# Substitution trials on a minibinder against an HTH MerR-type domain

The target is the HTH merR-type domain-containing protein from Embleya scabrispora.

Target sequence: MLDVAAVARRLGVGPRTVLVYHNRAKVYRREHGIAPGSPQVPGVLPEPDAVLGTRPCWYPSTIEEYIANRPGAGTGGGRPWGTRGD

Starting binder sequence: MKLSEKEVKKYIKEMIDLLKDAKKNGGKFSKKDFKRMMKILGIFSQAEDGPKELDKFLDSLPPDEEAILMKALQ

Predicted complex (target, then binder):
């Protein structure tokens, strides 16, 4: 499982940036009524797969999916990744 | 999606202004300002270089303004 620091390393940003995205994502899900276990929303950091004490953790596959689903993640002239991701 | 350098500067300035207003308001965003801050953070989360630009912005914040932002996100 990946903690905040490990997620930050995979995204190439500081841990505070991951915390910002994590907490914004909680607000987003609350405001949009998104139930636990729902499919990932593009550009929204997914729910932690586990919380150890107060620390959120994710499976590597969860973060890999988030990275792959992020809008504008691709370069190369194909369609935006979101054309099929209802 | 890419943000132009001009767009990045505009959003950064707007976030700074929102934080200054929150500081004047006892360390709390108004409902309108909070909604706007969340929208800007969403724009950065979805842009190709947005996460790195947000990282730079957070590194530049005075500690009191960083604390205001982090508390609002809890």
């Amino acid at each position: 499982m990946l903690d905040v620091a490990a997620v930050a390393r995979r995204l190439g940003v500081g841990p505070r940036t991951v915390l910002v995205y994590h907490n914004r994502a909680k607000v987003y899900r609350r405001e949009h009524g998104i139930a636990p276990g729902s499919p990932q929303v593009p550009g929204v950091l997914p729910e932690p797969d586990a919380v150890l004490g107060t620390r959120p953790c994710w499976y590597p596959s969860t973060i890999e999916e988030y990275i792959a689903n992020r809008p504008g993640a691709g370069t190369g002239g194909g369609r935006p990744w979101g054309t099929r991701g209802d | 999606m890419k943000l132009s350098e001009k767009e990045v500067k505009k959003y950064i300035k707007e976030m700074i202004d929102l934080l200054k207003d929150a500081k004047k308001n006892g360390g709390k965003f108004s409902k309108k300002d909070f909604k706007r801050m969340m929208k800007i953070l969403g724009i950065f989360s979805q842009a190709e270089d947005g996460p790195k630009e947000l990282d730079k912005f957070l590194d530049s914040l005075p500690p009191d303004e960083e604390a205001i932002l982090m508390k609002a996100l809890q």

All structures and binding changes described here are computational predictions, not experimental observations.

## Trial 1: S45E + L54M

There is reason to expect that S45E + L54M makes binding stronger. In binder helix 2, Ser45 rests against target Tyr21 and hydrogen-bonds to the Gly43 backbone. Glu45 reaches further into the target, forming a salt bridge with Arg24 and hydrogen bonds to Tyr66 and the Leu45 backbone. In helix 3, Met54 keeps leucine's contact with target Thr17 but gives up Val20 and Tyr21. The well-partnered carboxylate is a plausible benefit, although the two substitutions are not separated. Both enter the parent sequence.

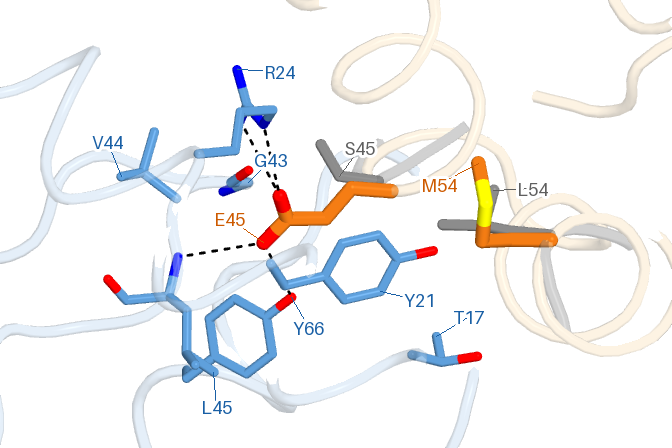
S45E + L54M near target Thr17, Tyr21, Arg24 and Tyr66, with old side chains in gray, new ones in orange and target residues in blue. Only one of the repeated predictions is pictured each time, with dashes for its possible hydrogen bonds; the discussion ignores those that don't recur across predictions.

## Trial 2: E45K + M70K

Quick pass on E45K + M70K: it seems to hurt predicted binding badly. The variant cannot be placed reliably on the target, so its contacts are unknown. In the parent sequence, Glu45 pairs with target Arg24, and Met70 in helix 4 lies against target Arg16 and Val20. Each lysine would bring positive charge toward an arginine, which suggests repulsion. Neither is kept.

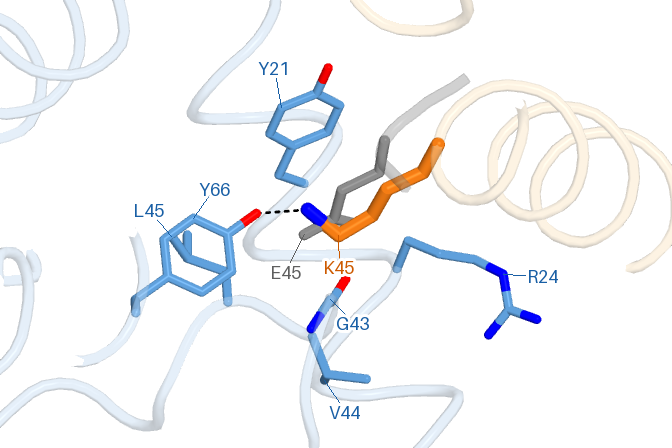
E45K with target Tyr21, Arg24, Leu45 and Tyr66.

## Trial 3: K52R + L58Y

Computed binding strength for K52R + L58Y is lower than for the parent sequence, which stays unchanged. Both positions lie in binder helix 3, where residue 52 only grazes the target as either lysine or arginine. Leu58 fits against target Arg16, Thr17 and Val20, and its backbone hydrogen-bonds to Arg16. Tyr58 retains only the Val20 contact, so the bulky ring may fit this spot poorly.

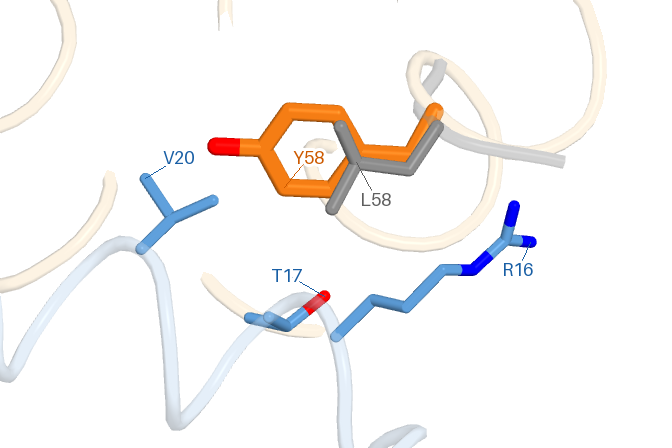
L58Y beside target Arg16, Thr17 and Val20.

## Trial 4: M38R + L73S

Introduced into this binder, M38R + L73S is a major setback for predicted binding and is dropped. No dependable bound structure emerges. In the parent sequence, Met38 in helix 2 covers target Val27, while Leu73 in helix 4 covers target Val20 and Asn23. A charged residue and a small polar one probably leave these valines without hydrophobic partners.

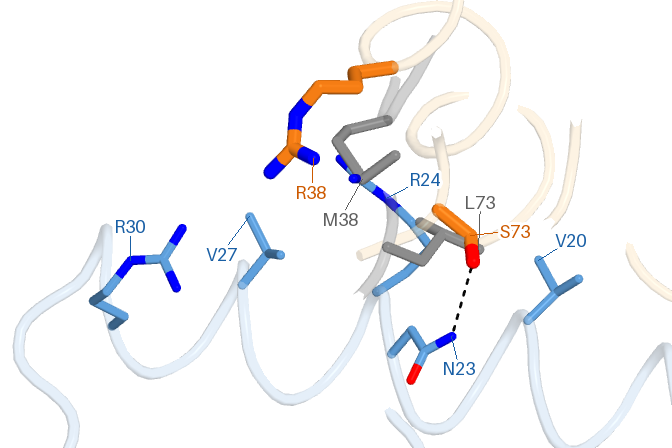
M38R + L73S with target Val20, Asn23, Arg24, Val27 and Arg30.

## Trial 5: E45Q + Q46R

The entry for E45Q + Q46R is a predicted regression from the parent sequence. Binder Gln45 still lies against target Tyr21 and Gly43, but the neutral amide loses the Arg24 salt bridge and the hydrogen bonds to Tyr66 and Leu45. Next door, binder Arg46 leaves target Pro71 and puts positive charge close to Arg24. Both changes appear to worsen the charge match, and neither carries forward.

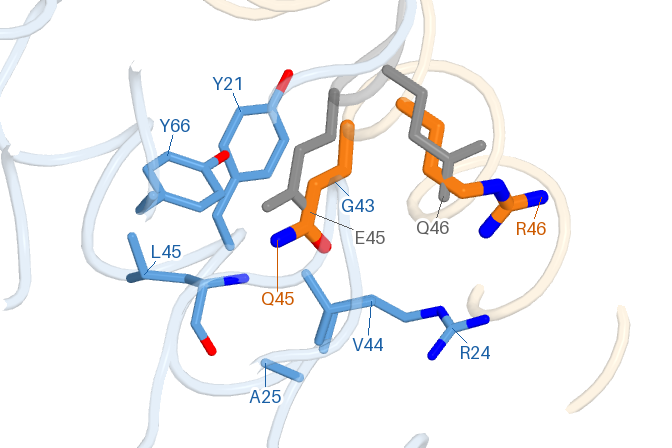
E45Q + Q46R near target Tyr21, Arg24, Gly43 and Tyr66.

## Trial 6: I12F + L69F

I12F + L69F is predicted to favor binding to the target. Binder residue 12, in helix 1, makes no lasting target contact before or after. In helix 4, Leu69 has none either, and Phe69 just brushes target Val20. Binder Leu58 loses its hydrogen bond to target Arg16 and its Thr17 contact, and binder Leu73 leaves target Asn23. The contacts do not explain the gain, though the rings might improve the binder's internal packing. Both substitutions join the parent sequence.

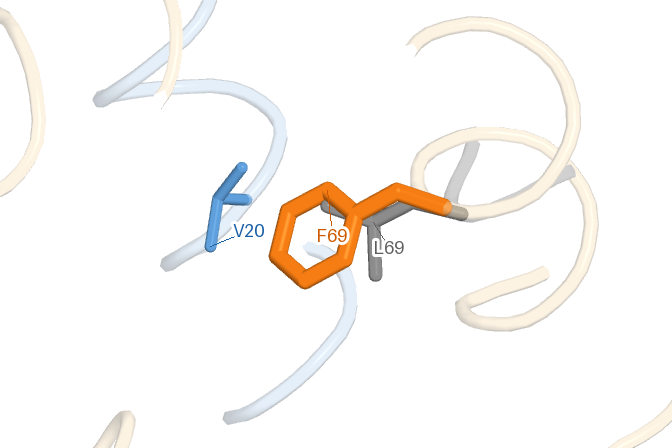
L69F beside target Val20.

## Trial 7: M38W + D59A

There is reason to expect that M38W + D59A makes binding much weaker. Binder Trp38 reproduces methionine's contacts with target Arg24 and Val27. In helix 3, however, Asp59 forms a salt bridge with target Arg16, which Ala59 hardly reaches. The lost charge pair is the most visible explanation, although a cost from tryptophan's bulk cannot be excluded. The parent sequence stands.

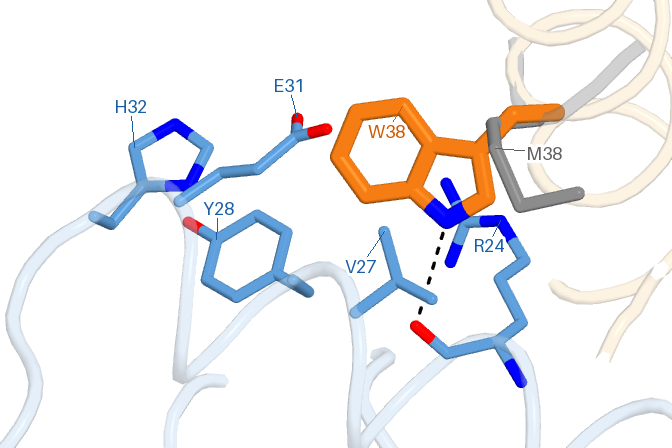
M38W with target Arg24, Val27, Tyr28, Glu31 and His32.

## Trial 8: G42D + E48D

Quick pass on G42D + E48D: it seems to hurt modelled binding and is not kept. In helix 2, Asp42 gains a salt bridge to target Arg24, which glycine only skims, while binder Glu45 loses its own bridge to that arginine. Binder Met38 also leaves target Val27, and loop residue 48 remains at the fringe. The acids at 42 and 45 may be competing for one partner.

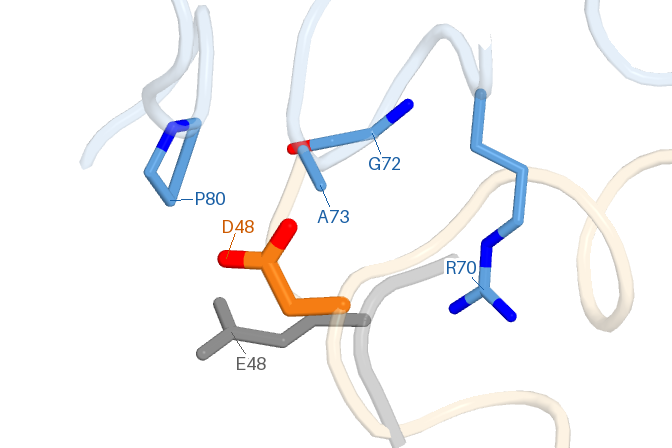
E48D near target Arg70, Gly72, Ala73 and Pro80.

## Trial 9: M1L + L58Y

Predicted binding strength for M1L + L58Y is far lower than for the parent sequence, which is retained. The binder's first residue makes only glancing contact either way. Tyr58 touches target Thr17 and Val20 as well as leucine's current partner, Arg16. Meanwhile, binder Met54 leaves target Thr17, and the backbone of binder Phe44 loses a hydrogen bond to target Tyr21. Accommodating the ring may disturb the fit elsewhere.

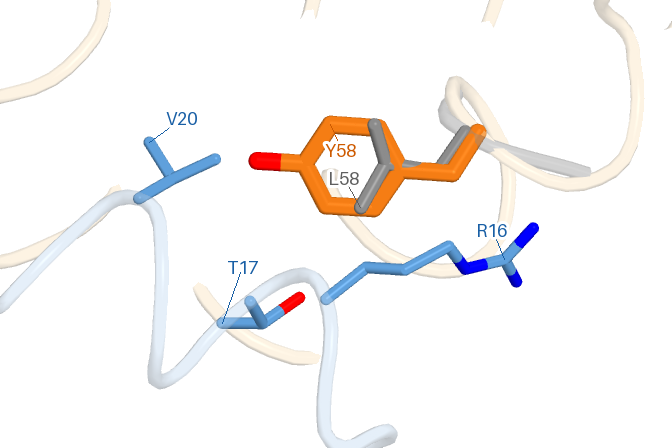
L58Y with target Arg16, Thr17 and Val20, the old binder superimposed on the new pose.

## Trial 10: L41F + F44Y

Introduced into helix 2, L41F + F44Y is a large setback for computed binding. Binder Phe41 keeps leucine's contact with target Val20 and adds Arg24. Binder Tyr44 scarcely meets target Tyr21 and lacks the backbone hydrogen bond that Phe44 makes to it. The extra bulk may shift how the helix sits. Both substitutions are discarded.

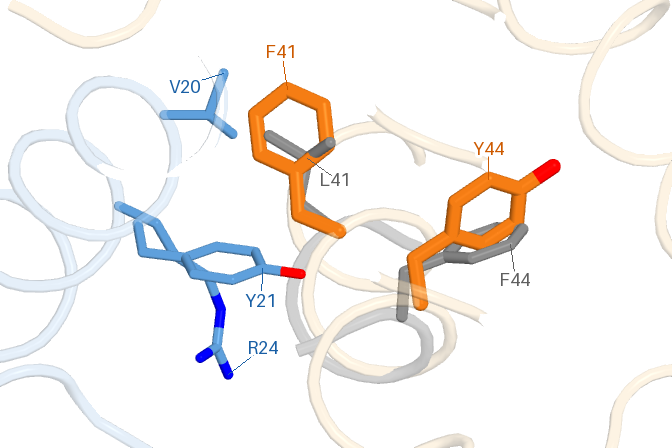
L41F + F44Y beside target Val20, Tyr21 and Arg24.

## Trial 11: M1W + E45S

The entry for M1W + E45S is a regression in predicted binding. Unlike methionine, binder Trp1 lies against target Arg79 and Pro80, while binder Glu7 and Lys10 pick up target Arg79 and Gly85, respectively. Binder Ser45 returns to its starting contacts, giving up target Arg24, Tyr66 and Leu45. Contacts with the target's tail apparently do not make up for the glutamate network. The parent sequence is unchanged.

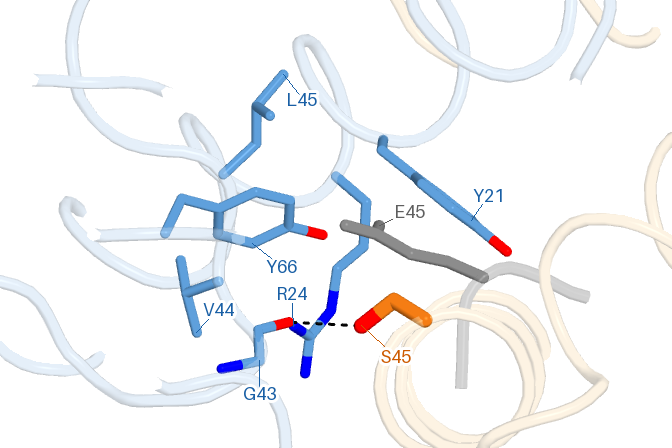
E45S with target Tyr21, Arg24, Gly43, Leu45 and Tyr66.

## Trial 12: E48F + L58A

E48F + L58A is predicted to strongly disfavor binding and is set aside. The variant has no trustworthy placement on the target. In the parent sequence, Glu48 skims target Arg70 and Gly72, and Leu58 rests on target Arg16. Alanine could leave a gap, and phenylalanine could expose a hydrophobic ring on the loop, but both ideas are conjecture.

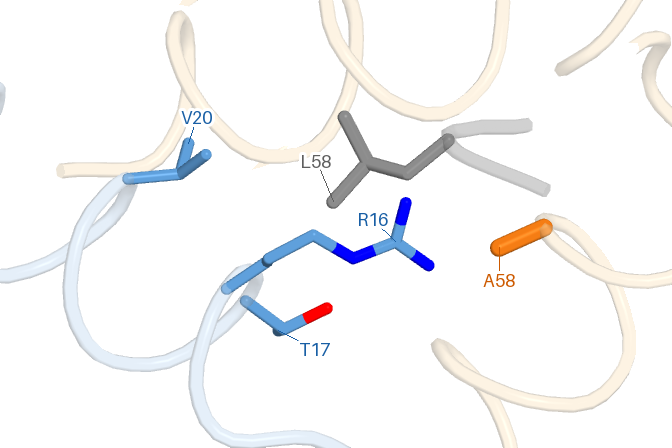
L58A with target Arg16, Thr17 and Val20, the variant superimposed on the earlier design's pose.

## Trial 13: P51K + D59W

There is reason to expect that P51K + D59W makes binding far weaker. The complex is too uncertain to read new contacts from. In helix 3 of the parent sequence, Pro51 sits against target Tyr21 and Arg70, and Asp59 pairs with target Arg16. Adding a positive charge and removing a negative one probably suits this arginine-rich surface poorly. Neither substitution is kept.

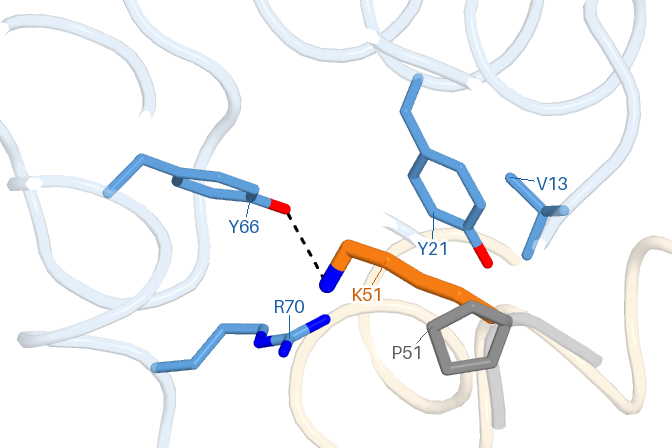
P51K with target Val13, Tyr21, Tyr66 and Arg70.

## Trial 14: E48Q + L58V

Quick pass on E48Q + L58V: it seems to hurt computed binding, so the parent sequence stays. Binder Gln48 grazes target Arg70 and Gly72 as glutamate does, and binder Val58 still meets target Arg16. The hydrogen bond from binder Phe44 to target Tyr21 disappears. The local contacts explain little, but valine is shorter than leucine and less favorable in a helix, which may matter.

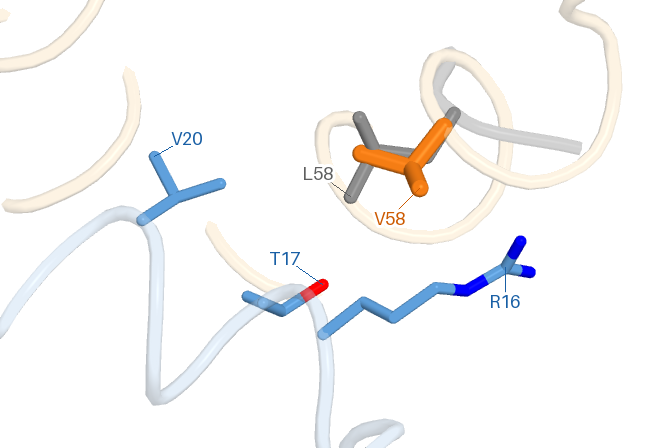
L58V beside target Arg16, Thr17 and Val20.

## Trial 15: E48P + D49N

Modelled binding strength for E48P + D49N is higher than for the parent sequence, and both substitutions carry forward. Binder Pro48 keeps only a faint contact with target Gly72, and residue 49, at the start of helix 3, has no consistent target partner in either form. Binder Leu41 gains contact with target Arg24. The benefit may be indirect, with proline stiffening the loop between helices 2 and 3 or asparagine changing how helix 3 begins.

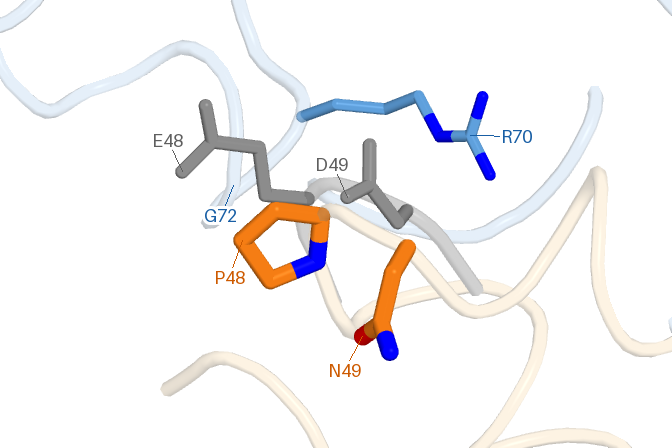
E48P + D49N near target Arg70 and Gly72.

## Trial 16: E45Q + P51T

Introduced into this binder, E45Q + P51T is a severe setback for predicted binding. Binder Thr51 keeps proline's packing against target Tyr21, adds a hydrogen bond to it and reaches Val13. Binder Gln45 hydrogen-bonds to the target's Gly43 backbone but loses the links to Arg24, Tyr66 and Leu45. As in trial 5, an amide appears to be a poor substitute for the carboxylate, though removing proline may also cost something. The pair is dropped.

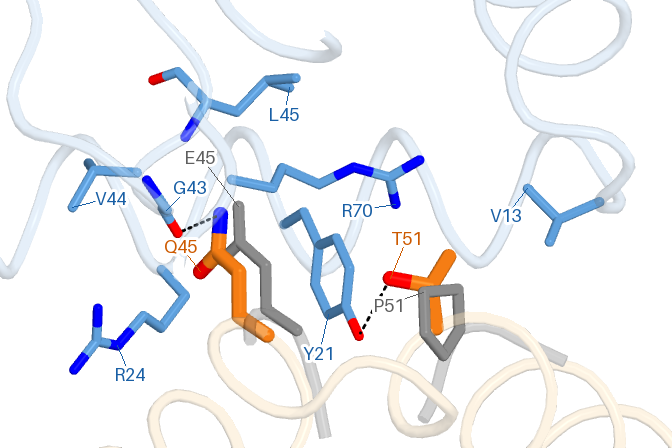
E45Q + P51T with target Val13, Tyr21, Arg24 and Gly43.

## Trial 17: D55E + E66D

The entry for D55E + E66D is a computed regression, leaving the parent sequence in place. In helix 3, the longer Glu55 keeps aspartate's contacts with target Val13 and Gly14 but loses the hydrogen bond to Thr17. In helix 4, the shorter Asp66 keeps the salt bridge to target Arg16 but no longer packs against it. Binder Met70 also leaves target Leu19. Since charge is conserved, side-chain length probably matters at one or both positions.

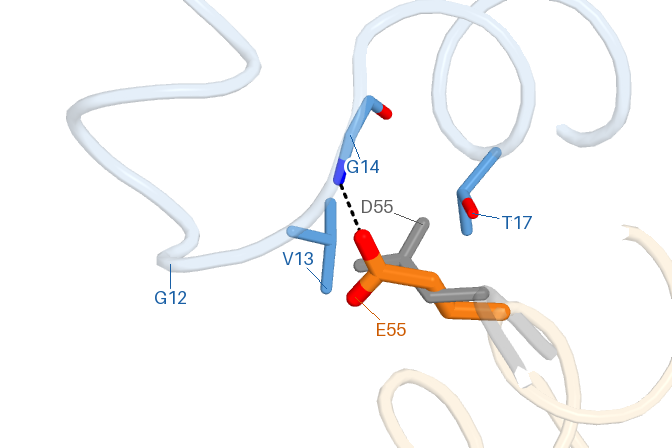
D55E beside target Gly12, Val13, Gly14 and Thr17.

## Trial 18: M38W + Q46F

Within helix 2, M38W + Q46F is predicted to disfavor binding sharply. Binder Phe46 adds target Pro80 and Trp81 to glutamine's contacts, and binder Trp38 keeps methionine's packing while gaining a backbone hydrogen bond to target Arg24. However, binder Phe34, Leu41 and Phe44 lose their respective links to target Val27, Val20 and Tyr21. The large rings may unseat the rest of the helix. Neither is retained.

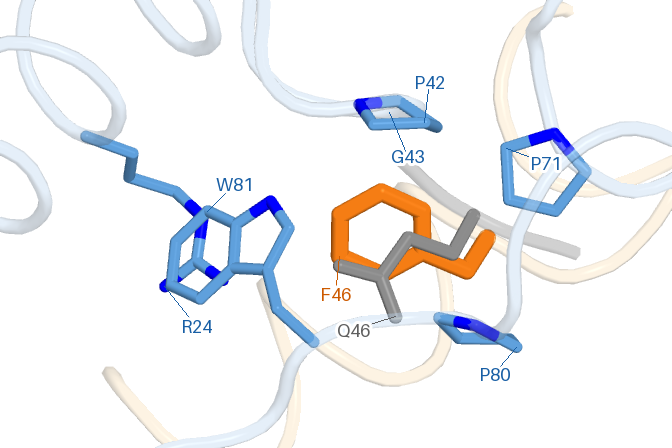
Q46F near target Gly43, Pro71, Pro80 and Trp81.

## Trial 19: K52A + L58P

There is reason to expect that K52A + L58P makes binding much weaker. Binder residue 52 stays peripheral and Pro58 still touches target Arg16, although binder Glu66 stops packing against that arginine. These modest changes hardly account for so large a drop. Proline lacks the backbone amide hydrogen that a helix needs, so it plausibly distorts helix 3. The variant is not kept.

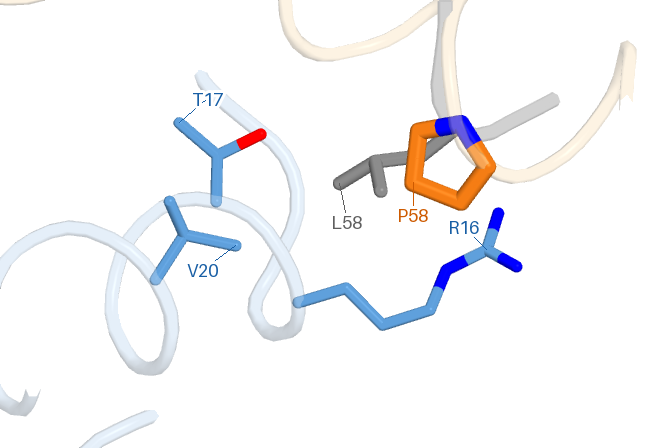
L58P beside target Arg16, Thr17 and Val20.

## The final design

The best design comes from trial 15 and carries I12F + S45E + E48P + D49N + L54M + L69F. It is predicted to bind far better than the starting binder, with a confidently modelled interface.

Final sequence: MKLSEKEVKKYFKEMIDLLKDAKKNGGKFSKKDFKRMMKILGIFEQAPNGPKEMDKFLDSLPPDEEAIFMKALQ

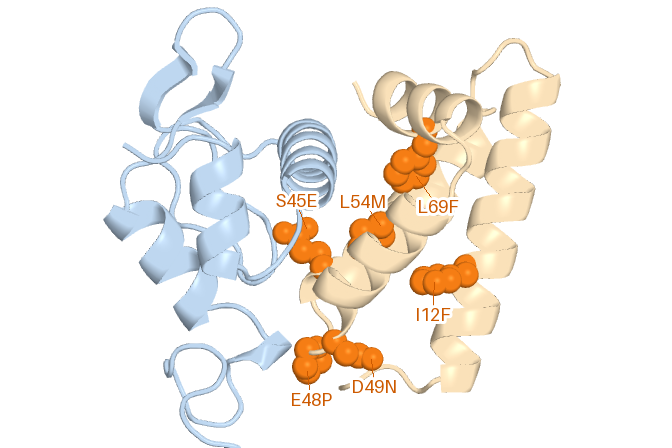
The whole final complex, with the target in pale blue, the binder in pale orange and side chains that differ from the start as orange spheres.

## What this target wants from a binder

Every trial pairs two substitutions, so preferences at single positions are inferences.

The predictions favor precisely placed acids. Binder Glu45 links target Arg24, Tyr66 and the Leu45 backbone, and every variant replacing it fares worse. Binder Asp59 and Glu66 pair with target Arg16, while binder Asp55 has the reach to hydrogen-bond to target Gly14 and Thr17.

Along the target helix from Arg16 to Val27, the predictions favor the nonpolar face formed by binder Phe34, Met38, Leu41, Pro51, Met54, Leu58, Met70 and Leu73. The backbone of binder Phe44 holds target Tyr21, and binder Gln46 lies against target Gly43 and Pro71. The binder pairs Phe12 with Phe69 and Pro48 with Asn49 are also favored, despite little direct contact.

The predictions disfavor variants with new positive charges facing the target's arginines, an extra acid at binder position 42, bulky rings at 38, 41 or 46, or tyrosine, alanine, valine or proline at 58. Added contacts often come with losses elsewhere, so the favored designs keep the acid network and the nonpolar face seated together.